# Edits to an antibody Fv directed at a cellobiose-specific PTS IIB component

The target was the PTS system cellobiose-specific IIB component from Bacilli, with the sequence: MSEMNIMLVCSAGMSTSMLVSAMKKEIKNMELEANVFAKPSTEAIEYAETEEVSVLLLGPQVKFMESRFKESLEGKNIPIAVIDSRNYGTMNGKKVLQQALDLANK

The starting Fv, numbered sequentially along each chain (prefixed H: and L:, with target residues unprefixed), was: VH: EVQLVQSGAEVKKPGESLKISCKGSGYLLLFTYLGWVRQMPGKGLEWMGIIFPLHSKIRYSPSFQGQVTISADKSITTAYLQWSSLKASDTAMYYCARTHKTYGLAYWGQGTLVTVSS VL: DIVMTQTPLSSPVTLGQPASISCRSSQSLLDSNGNNKLSWLQQRPGQPPRLLIYDASNRFSGVPDRFSGSGAGTDFTLKISRVEAEDVGVYYCMQLLQYPRTFGGGTKVEIK

Predicted complex (target, then binder):
């Protein structure tokens, strides 16, 4: 039985790693059955084609790739959105997690 | 925090159908496992199965496979336990519980008493 | 299926005295992460069950420290250091190592 898998896509590792850590703390606090991880934009499409991804959130720095991701993953039924830039910049794990949950509930 | 509220007590006759509900207080229920437990009068607890409501993935105890249907309606954050044809032996208290892989059955609904008699 | 066996069936205790409940599983409950996947539940008269202990020895939030769990592998114990009137009820162990999840038969704690 699969948990919810939330993939963040980035071009920079450090700031995304801190956001992932903040989101994991919120998942634990809320006692949700979810996993959060990040992939660089160069690996993300292949990963989503071969592994289970429930929602995919693009960092603002790779926003320009949104249509490529949606086209490449069209057959996978993965909701895709860009992370709110304010919440990304402040590393607001709670708000970014909320965005992922809302996206999955569409 | 998710609260679980179950539908009210039921009195039914053998052969009738029944669908009882377990409603969460918010959409966060969709992202947790929800389990069903039977307790026959004067007896212990029996694990019936679980559902992950987001994708309606279900696992039944072999003892209950084919005997009941577990389902969910994510638009109203509600899980269901359903019989197509009740038997007198289905008389029991039925609990829903929020199930966690670490904690197990941490948060319980109040229970739904189902009485099946001719 | 993993069979869970509880003893005793009934445990009458004097108020303020300790109580001890045993649970044995038909196979080891140790998972690959080193956790013993055993929970203890309490069901007071007329109430739904509530979680007391998870992973054999960890108290759940809001559970008084007079409740403690111990054991590993196939043998587990729940102890109540000083039984209070509110501790009357039936206690169940439950394994979470594999599906289907299974419960012990229950141990009734009552004041004598």
């Amino acid at each position: 039985m699969s948990e919810m898998n939330i993939m963040l896509v980035c071009s920079a590792g450090m700031s995304t790693s801190m956001l992932v850590s903040a989101m994991k703390k919120e998942i634990k606090n809320m006692e949700l059955e979810a996993n959060v991880f990040a992939k660089p934009s160069t690996e993300a499409i292949e990963y989503a084609e071969t592994e289970e991804v429930s929602v995919l959130l693009l960092g603002p720095q790779v926003k320009f790739m949104e249509s490529r991701f949606k086209e490449s993953l069209e057959g996978k039924n993965i909701p895709i959105a860009v992370i709110d830039s304010r919440n990304y910049g402040t590393m607001n794990g709670k708000k970014v997690l909320q965005q992922a949950l809302d996206l999955a509930n569409k | 925090e998710v609260q679980l509220v179950q539908s009210g007590a039921e009195v039914k006759k053998p052969g009738e159908s029944l669908k009882i509900s377990c409603k969460g207080s918010g959409y966060l229920l969709l992202f947790t496992y929800l389990g069903w437990v039977r307790q026959m009068p004067g007896k212990g607890l029996e694990w019936m199965g679980i559902i992950f409501p987001l994708h309606s993935k279900i696992r039944y105890s072999p003892s209950f496979q084919g005997q009941v249907t577990i389902s969910a309606d994510k638009s109203i954050t509600t899980a269901y336990l359903q019989w197509s044809s009740l038997k007198a032996s289905d008389t029991a208290m039925y609990y829903c519980a929020r199930t966690h892989k670490t904690y197990g059955l941490a948060y319980w609904g109040q229970g739904t008493l189902v009485t099946v008699s001719s | 299926d993993i069979v869970m066996t509880q003893t005793p069936l009934s445990s009458p205790v004097t108020l303020g005295q300790p109580a001890s409940i045993s649970c044995r599983s038909s196979q080891s409950l140790l998972d690959s992460n080193g956790n013993n996947k055993l929970s203890w539940l309490q069901q007071r008269p007329g109430q739904p069950p509530r979680l007391l202990i998870y992973d054999a020895s960890n108290r759940f939030s809001g559970v008084p420290d007079r409740f403690s769990g111990s054991g590993a592998g196939t043998d587990f114990t729940l102890k109540i250091s000083r039984v209070e009137a509110e501790d009357v009820g039936v206690y169940y162990c439950m394994q979470l190592l594999q599906y289907p999840r299974t419960f012990g038969g229950g141990t009734k704690v009552e004041i004598k």

All structures and binding outcomes described here were predicted computationally, and none was measured.

## The heavy-chain loops facing E3, M30–E33 and N105

The first mutant carried H:L30A, which shortened a CDR-H1 leucine that only grazed N105 of the target. This edit was predicted to be neutral for binding, and the starting design remained the incumbent. Alanine kept the same marginal contact, suggesting that the longer side chain had contributed little.

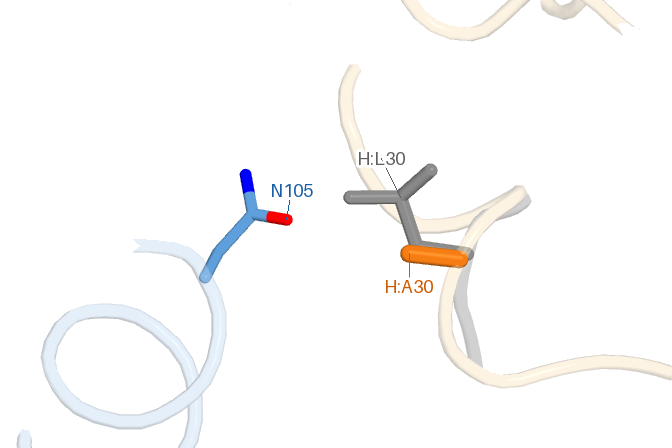
H:L30A beside N105, with the old side chain in gray, the new one in orange and the target in blue. Dashes in these pictures mark polar contacts in a single prediction; the text follows the consensus of the predictions, so the two can differ.

In CDR-H3, H:K101S replaced a lysine that formed a salt bridge with E3 and, through its backbone, a hydrogen bond to E33. Predicted recognition of the target improved, and the mutant became the incumbent. Serine kept the backbone bond and added its own hydrogen bond to E33. H:Y33 and H:H55 now bonded to E3, while contacts with M1 and that of H:F31 with A104 lapsed. A small polar residue apparently allowed a rearrangement worth more than the salt bridge.

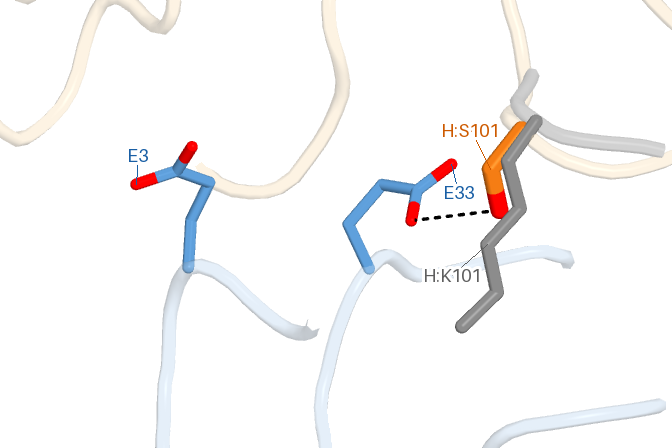
H:K101S with target residues E3 and E33.

H:R98Y exchanged a CDR-H3 arginine that donated hydrogen bonds to the backbone of M30 and E31. Set against the incumbent, its computed binding was far inferior, and it was dropped. No reliable complex could be modelled. Tyrosine probably lacked the flexibility and positive charge that suited this acidic junction of helix and loop.

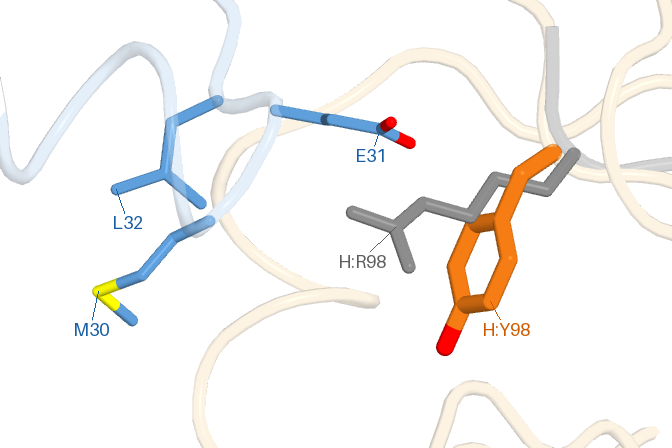
H:R98Y with target residues M30, E31 and L32.

H:L28I and H:F52T together altered a leucine resting on M30 and a CDR-H2 phenylalanine lying against E3 and E33. The predicted interaction suffered severely, and neither edit was kept. The binding geometry was too uncertain to interpret. Altered branching at H:28, loss of the ring at H:52, or both could have been responsible.

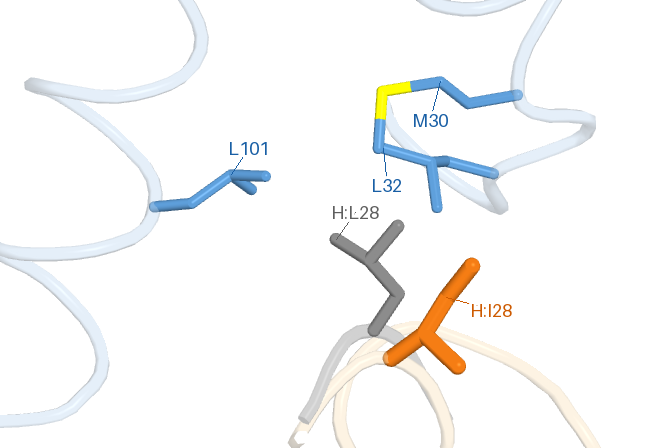
H:L28I with target residues M30, L32 and L101.

The next mutant combined H:H55F, at a histidine bonded to the backbone of E3, with H:T99D, at a threonine that scarcely reached E33. There was reason to expect stronger binding, and both edits entered the incumbent. Yet H:F55 only brushed E3, M4 and S54, H:D99 remained marginal to E33, and H:F52 lost its contact with E33. These contacts did not explain the gain.

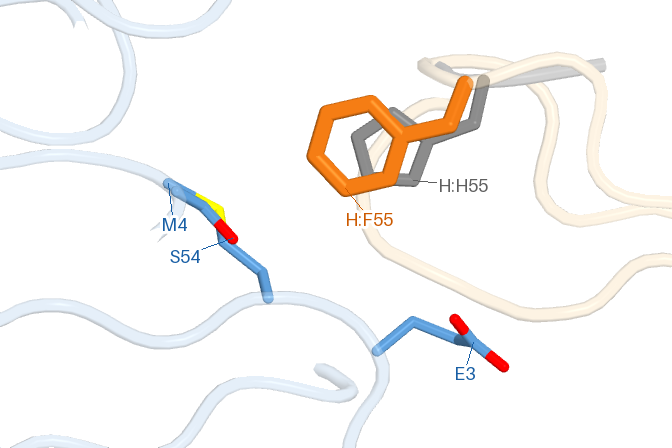
H:H55F with target residues E3, M4 and S54.

## CDR-H1 and the edge of CDR-H2

H:L29F, at a position without persistent target contact, was paired with H:L30A, at the leucine skirting N105. On assessment, the mutant was predicted to outperform the incumbent and replaced it. Neither new side chain engaged the target more closely, but H:F31 reached N105, framework residue H:K74 hydrogen-bonded to it, and H:F52 regained E33. Hydrogen bonds from H:Y27 to D102 and from H:R98 and H:Y107 to E31 disappeared. Since H:L30A had earlier been neutral, H:L29F may have reshaped the loop, either alone or in concert with the alanine.

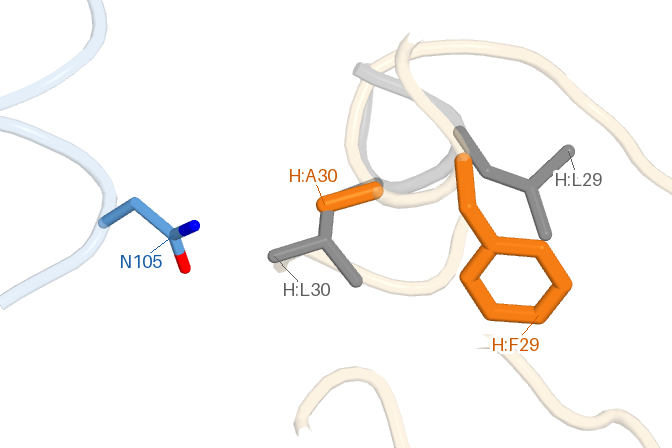
H:L29F and H:L30A with target residue N105.

H:L28D put a carboxylate in place of the leucine that now lay against both M30 and L32. The edit was predicted to be highly detrimental to binding and was discarded. No dependable pose emerged. The likely cause was the cost of placing a charge against nonpolar side chains, perhaps compounded by the nearby glutamates of the target.

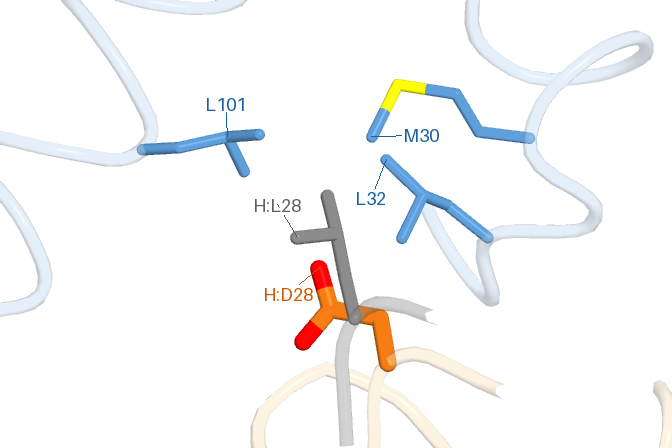
H:L28D with target residues M30, L32 and L101.

H:F55N substituted a small amide for the ring that lightly touched E3, M4 and S54. Modelled recognition was about equal to that of the incumbent, which therefore kept H:F55. Asparagine made only a glancing contact with E3. The ring thus seemed dispensable, and the earlier gain from H:H55F with H:T99D was unlikely to have come from aromatic packing here.

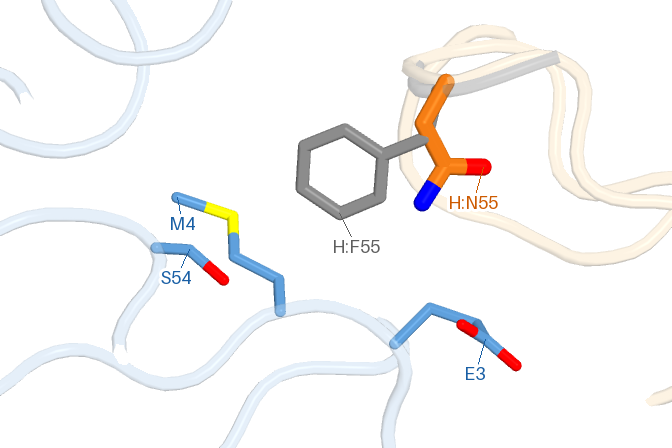
H:F55N with target residues E3, M4 and S54.

H:F31M changed a phenylalanine seated among M4, L101 and N105, whose backbone was hydrogen-bonded to that of E33. Compared with the incumbent, predicted binding was greatly inferior, so phenylalanine stayed. Methionine preserved the backbone bond and the contacts with L101 and N105 but no longer engaged M4. A new bond from H:H100 to the E31 backbone did not compensate. The broad, rigid ring was probably needed to span the strand bearing M4 and the helix bearing L101.

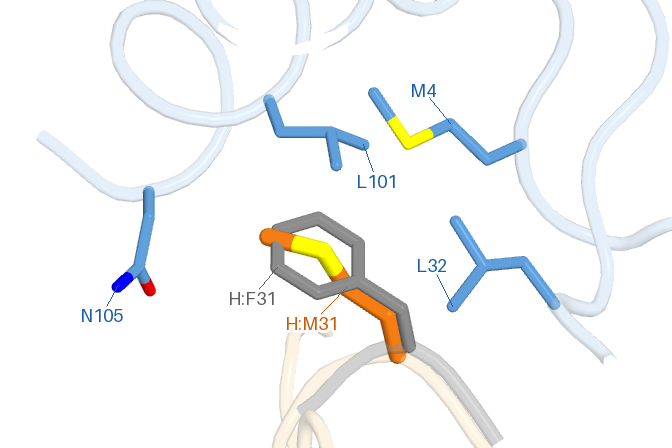
H:F31M with target residues M4, L32, L101 and N105.

## Around the target's N-terminus and acidic loop

H:F52V removed the ring lying against E3 and E33, while H:R98K replaced the arginine now salt-bridged to E31. The computed interaction suffered greatly, and the pair was rejected. Lysine maintained the salt bridge, whereas valine contacted M1 instead of the glutamates, and H:L54 and H:F55 settled against M4. Lost aromatic packing was a plausible cause, although a cost from the lysine could not be excluded.

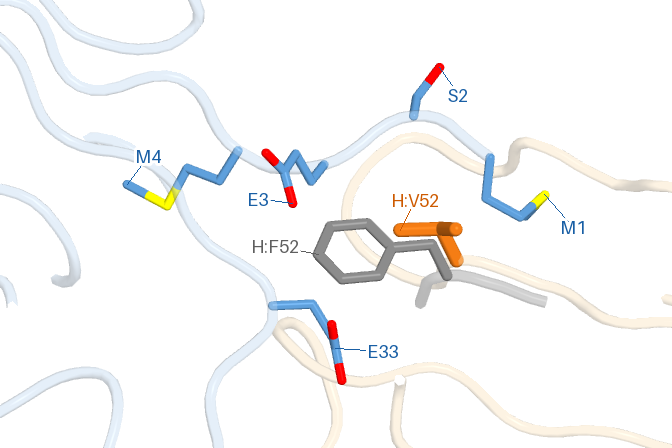
H:F52V with target residues M1, S2, E3, M4 and E33.

H:Y33W enlarged a CDR-H1 tyrosine that leaned on E33, and H:F52I replaced the phenylalanine touching E3 and E33. Binding was expected to be much weaker, and the incumbent stood. Tryptophan contacted M1 and bonded to the backbone of S2, while isoleucine found no lasting partner. Although H:F31 and H:H100 gained other contacts, H:F31 lost its backbone bond to E33 and H:T32 parted from L32. Together the edits seemed to have shifted CDR-H1 along the target loop.

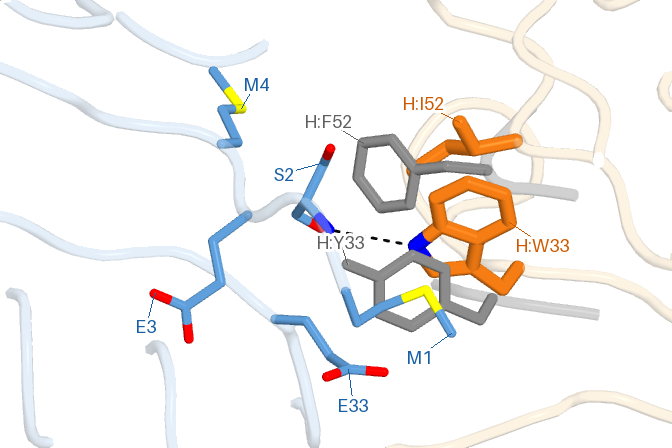
H:Y33W and H:F52I with target residues M1, S2, E3, M4 and E33.

H:Y33L alone placed a smaller aliphatic residue at the same position beside E33. In the predictions this mutant outperformed the incumbent, and it was carried forward. Leucine touched both E3 and E33, H:F52 extended to M4, H:F55 closed on S54, and H:R59 formed a salt bridge with E3. Reduced bulk may have let CDR-H2 sit closer to the target.

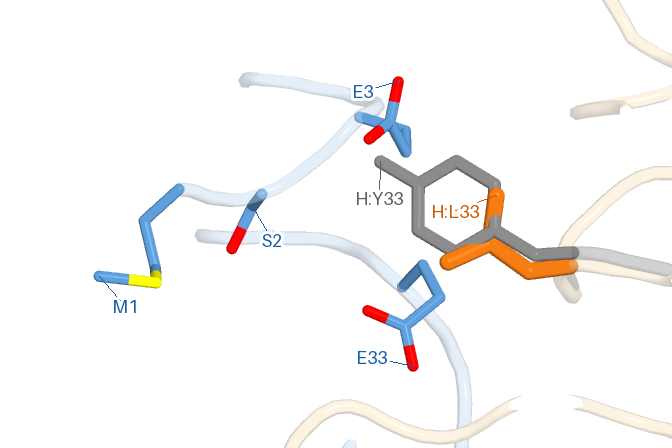
H:Y33L with target residues M1, S2, E3 and E33.

## The M30–L32 segment

H:L28V shortened the leucine covering M30 and L32, and H:Y103F removed the hydroxyl from a CDR-H3 tyrosine lying against E31. The combination was predicted to be detrimental and was not retained. Phenylalanine still met E31, but valine reached only L32. The missing M30 contact offered the simplest explanation, though neither edit was tested separately.

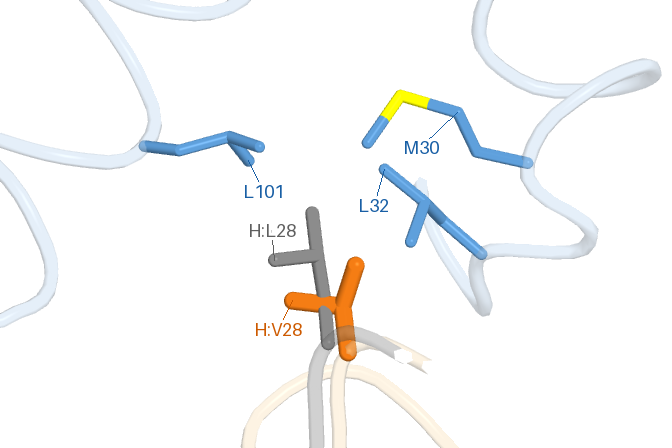
H:L28V with target residues M30, L32 and L101.

H:T32K introduced a long, charged side chain where threonine had rested on L32. Predicted recognition was poorer than in the incumbent, and threonine was kept. Lysine bonded to the backbone of M30 and touched E31 and L32. However, H:L28 lost L32, H:F52 lost E33, and the backbone bond between H:F31 and E33 broke. The larger residue apparently made its contacts at the expense of the surrounding fit.

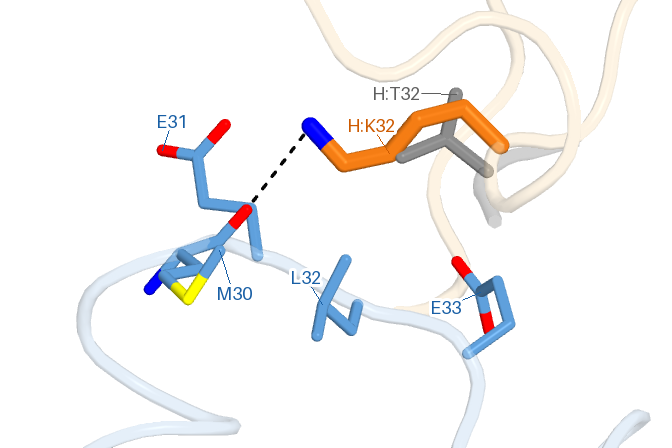
H:T32K with target residues M30, E31, L32 and E33.

## CDR-H2 and its neighbours near the target's termini

H:L54I changed the branching of a leucine contacting M4, A104 and N105, and H:H100N replaced a histidine resting on E31. Against the incumbent, modelled binding was inferior, and both edits were set aside. Isoleucine retained only N105, and asparagine merely skimmed E31 and E33. H:R59 moved onto M1, while E3 lost its contact with H:L33 and its salt bridges with H:K57 and H:R59. Looser packing at either edited site could have contributed.

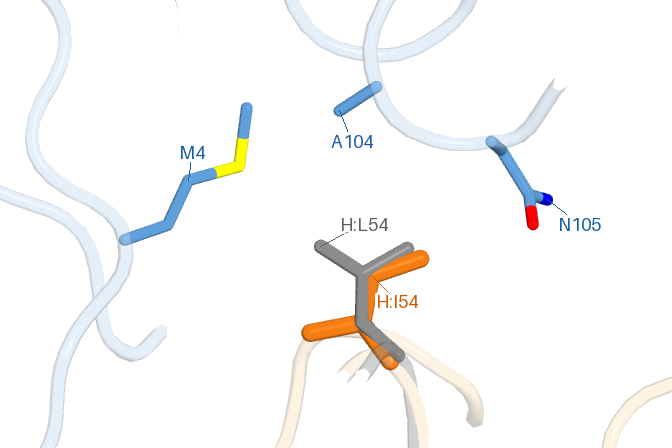
H:L54I with target residues M4, A104 and N105.

H:F52Q replaced the ring now spanning E3, M4 and E33, and H:Y107D replaced a tyrosine at the fringe of E31. The predicted interaction deteriorated sharply, leaving the incumbent unchanged. The Fv could not be placed on the target with confidence. Loss of the ring, repulsion between the new aspartate and E31, or both may have been involved.

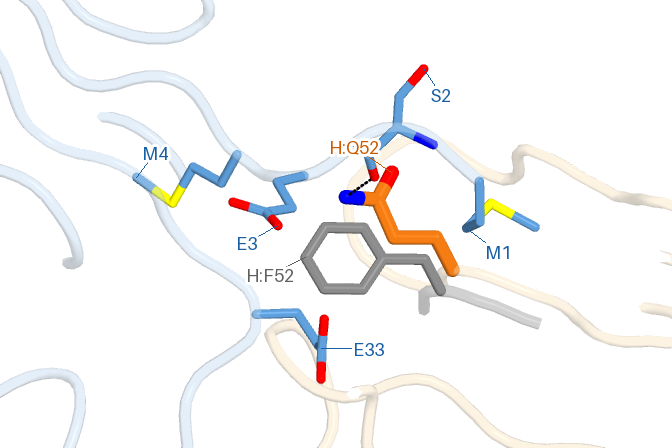
H:F52Q with target residues M1, S2, E3, M4 and E33.

H:L33P and H:L54N altered, respectively, the leucine against E3 and E33 and the leucine against M4, A104 and N105. There was reason to expect far weaker binding, and neither was adopted. Proline held only E33, and asparagine hardly reached A104 and N105. H:F52 traded E3 for S2, to which H:K57 also bonded, while H:T32 lost L32 and H:F31 lost its backbone bond. Proline may have distorted CDR-H1, and the amide may have been a poor match for a largely nonpolar patch.

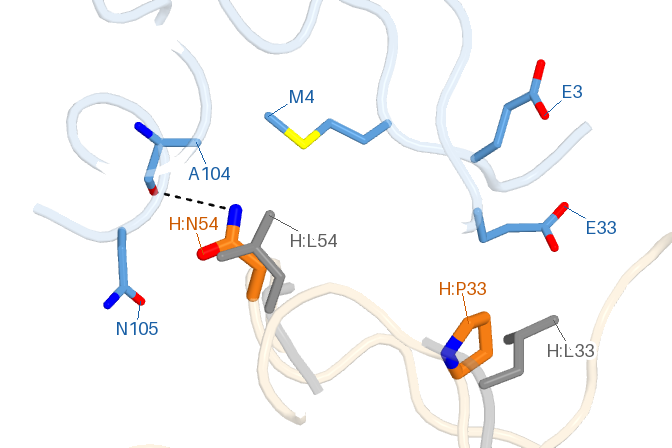
H:L33P and H:L54N with target residues E3, M4, E33, A104 and N105.

H:L33Y restored tyrosine beside E3 and E33, together with H:L54I at the leucine covering M4, A104 and N105. On assessment, the mutant was predicted to underperform the incumbent and was not kept. Tyrosine touched both glutamates and hydrogen-bonded to E3, but isoleucine again met only N105, H:F31 lost N105, and H:T32 lost L32. Both edits probably mattered, since one reversed a favourable edit and the other repeated an earlier loss of packing.

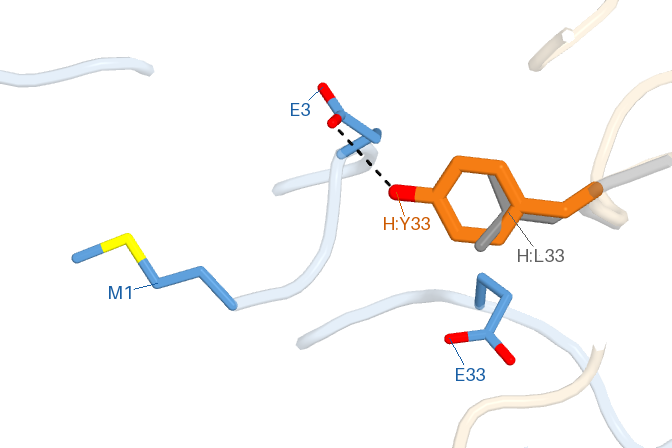
H:L33Y with target residues M1, E3 and E33.

## The interface as a whole

The best design was the incumbent established by H:Y33L, which also carried H:L29F, H:L30A, H:H55F, H:T99D and H:K101S. It was predicted to bind far better than the starting design, with a confidently modelled interface. Its sequence was: VH: EVQLVQSGAEVKKPGESLKISCKGSGYLFAFTLLGWVRQMPGKGLEWMGIIFPLFSKIRYSPSFQGQVTISADKSITTAYLQWSSLKASDTAMYYCARDHSTYGLAYWGQGTLVTVSS VL: DIVMTQTPLSSPVTLGQPASISCRSSQSLLDSNGNNKLSWLQQRPGQPPRLLIYDASNRFSGVPDRFSGSGAGTDFTLKISRVEAEDVGVYYCMQLLQYPRTFGGGTKVEIK

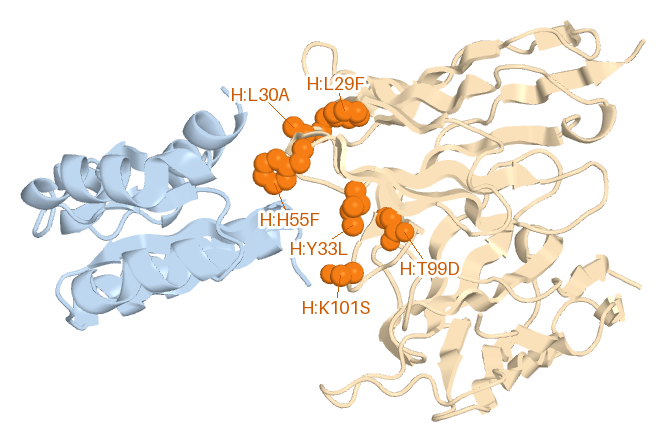
The final complex, with the target in pale blue, the binder in pale orange and side chains that differ from the start as orange spheres.

The predictions favoured a heavy-chain interface built on closely fitting hydrophobic side chains. Phenylalanine at H:31 bridged M4, L101 and N105 while its backbone paired with E33. Leucine at H:28 covered M30 and L32, and a compact threonine at H:32 sat against L32. At H:33, leucine was preferred to tyrosine against E3 and E33. Phenylalanine at H:52, over E3, M4 and E33, and leucine at H:54, over M4, A104 and N105, also appeared important, although both were edited only in combination.

Around these residues, the favoured design met the target's glutamates with positive or small polar side chains: H:K57 and H:R59 at E3, H:R98 at E31, and H:S101 at E33. H:H100 and H:Y103 also lay against E31, and H:K74 bonded to N105. Positive charge was not useful everywhere, since lysine fared worse than serine at H:101 and worse than threonine at H:32. The peripheral positions H:30 and H:55 tolerated smaller residues.

The predictions argued against an acid at H:28, methionine at H:31 and tyrosine at H:98. With the lesser certainty of paired edits, they also disfavoured β-branched residues at H:28 and H:54, asparagine at H:54, loss of the ring at H:52, and tryptophan or proline at H:33. Every mutant modelled without the backbone bond between H:F31 and E33 was predicted to bind more weakly, whatever contacts it gained in exchange.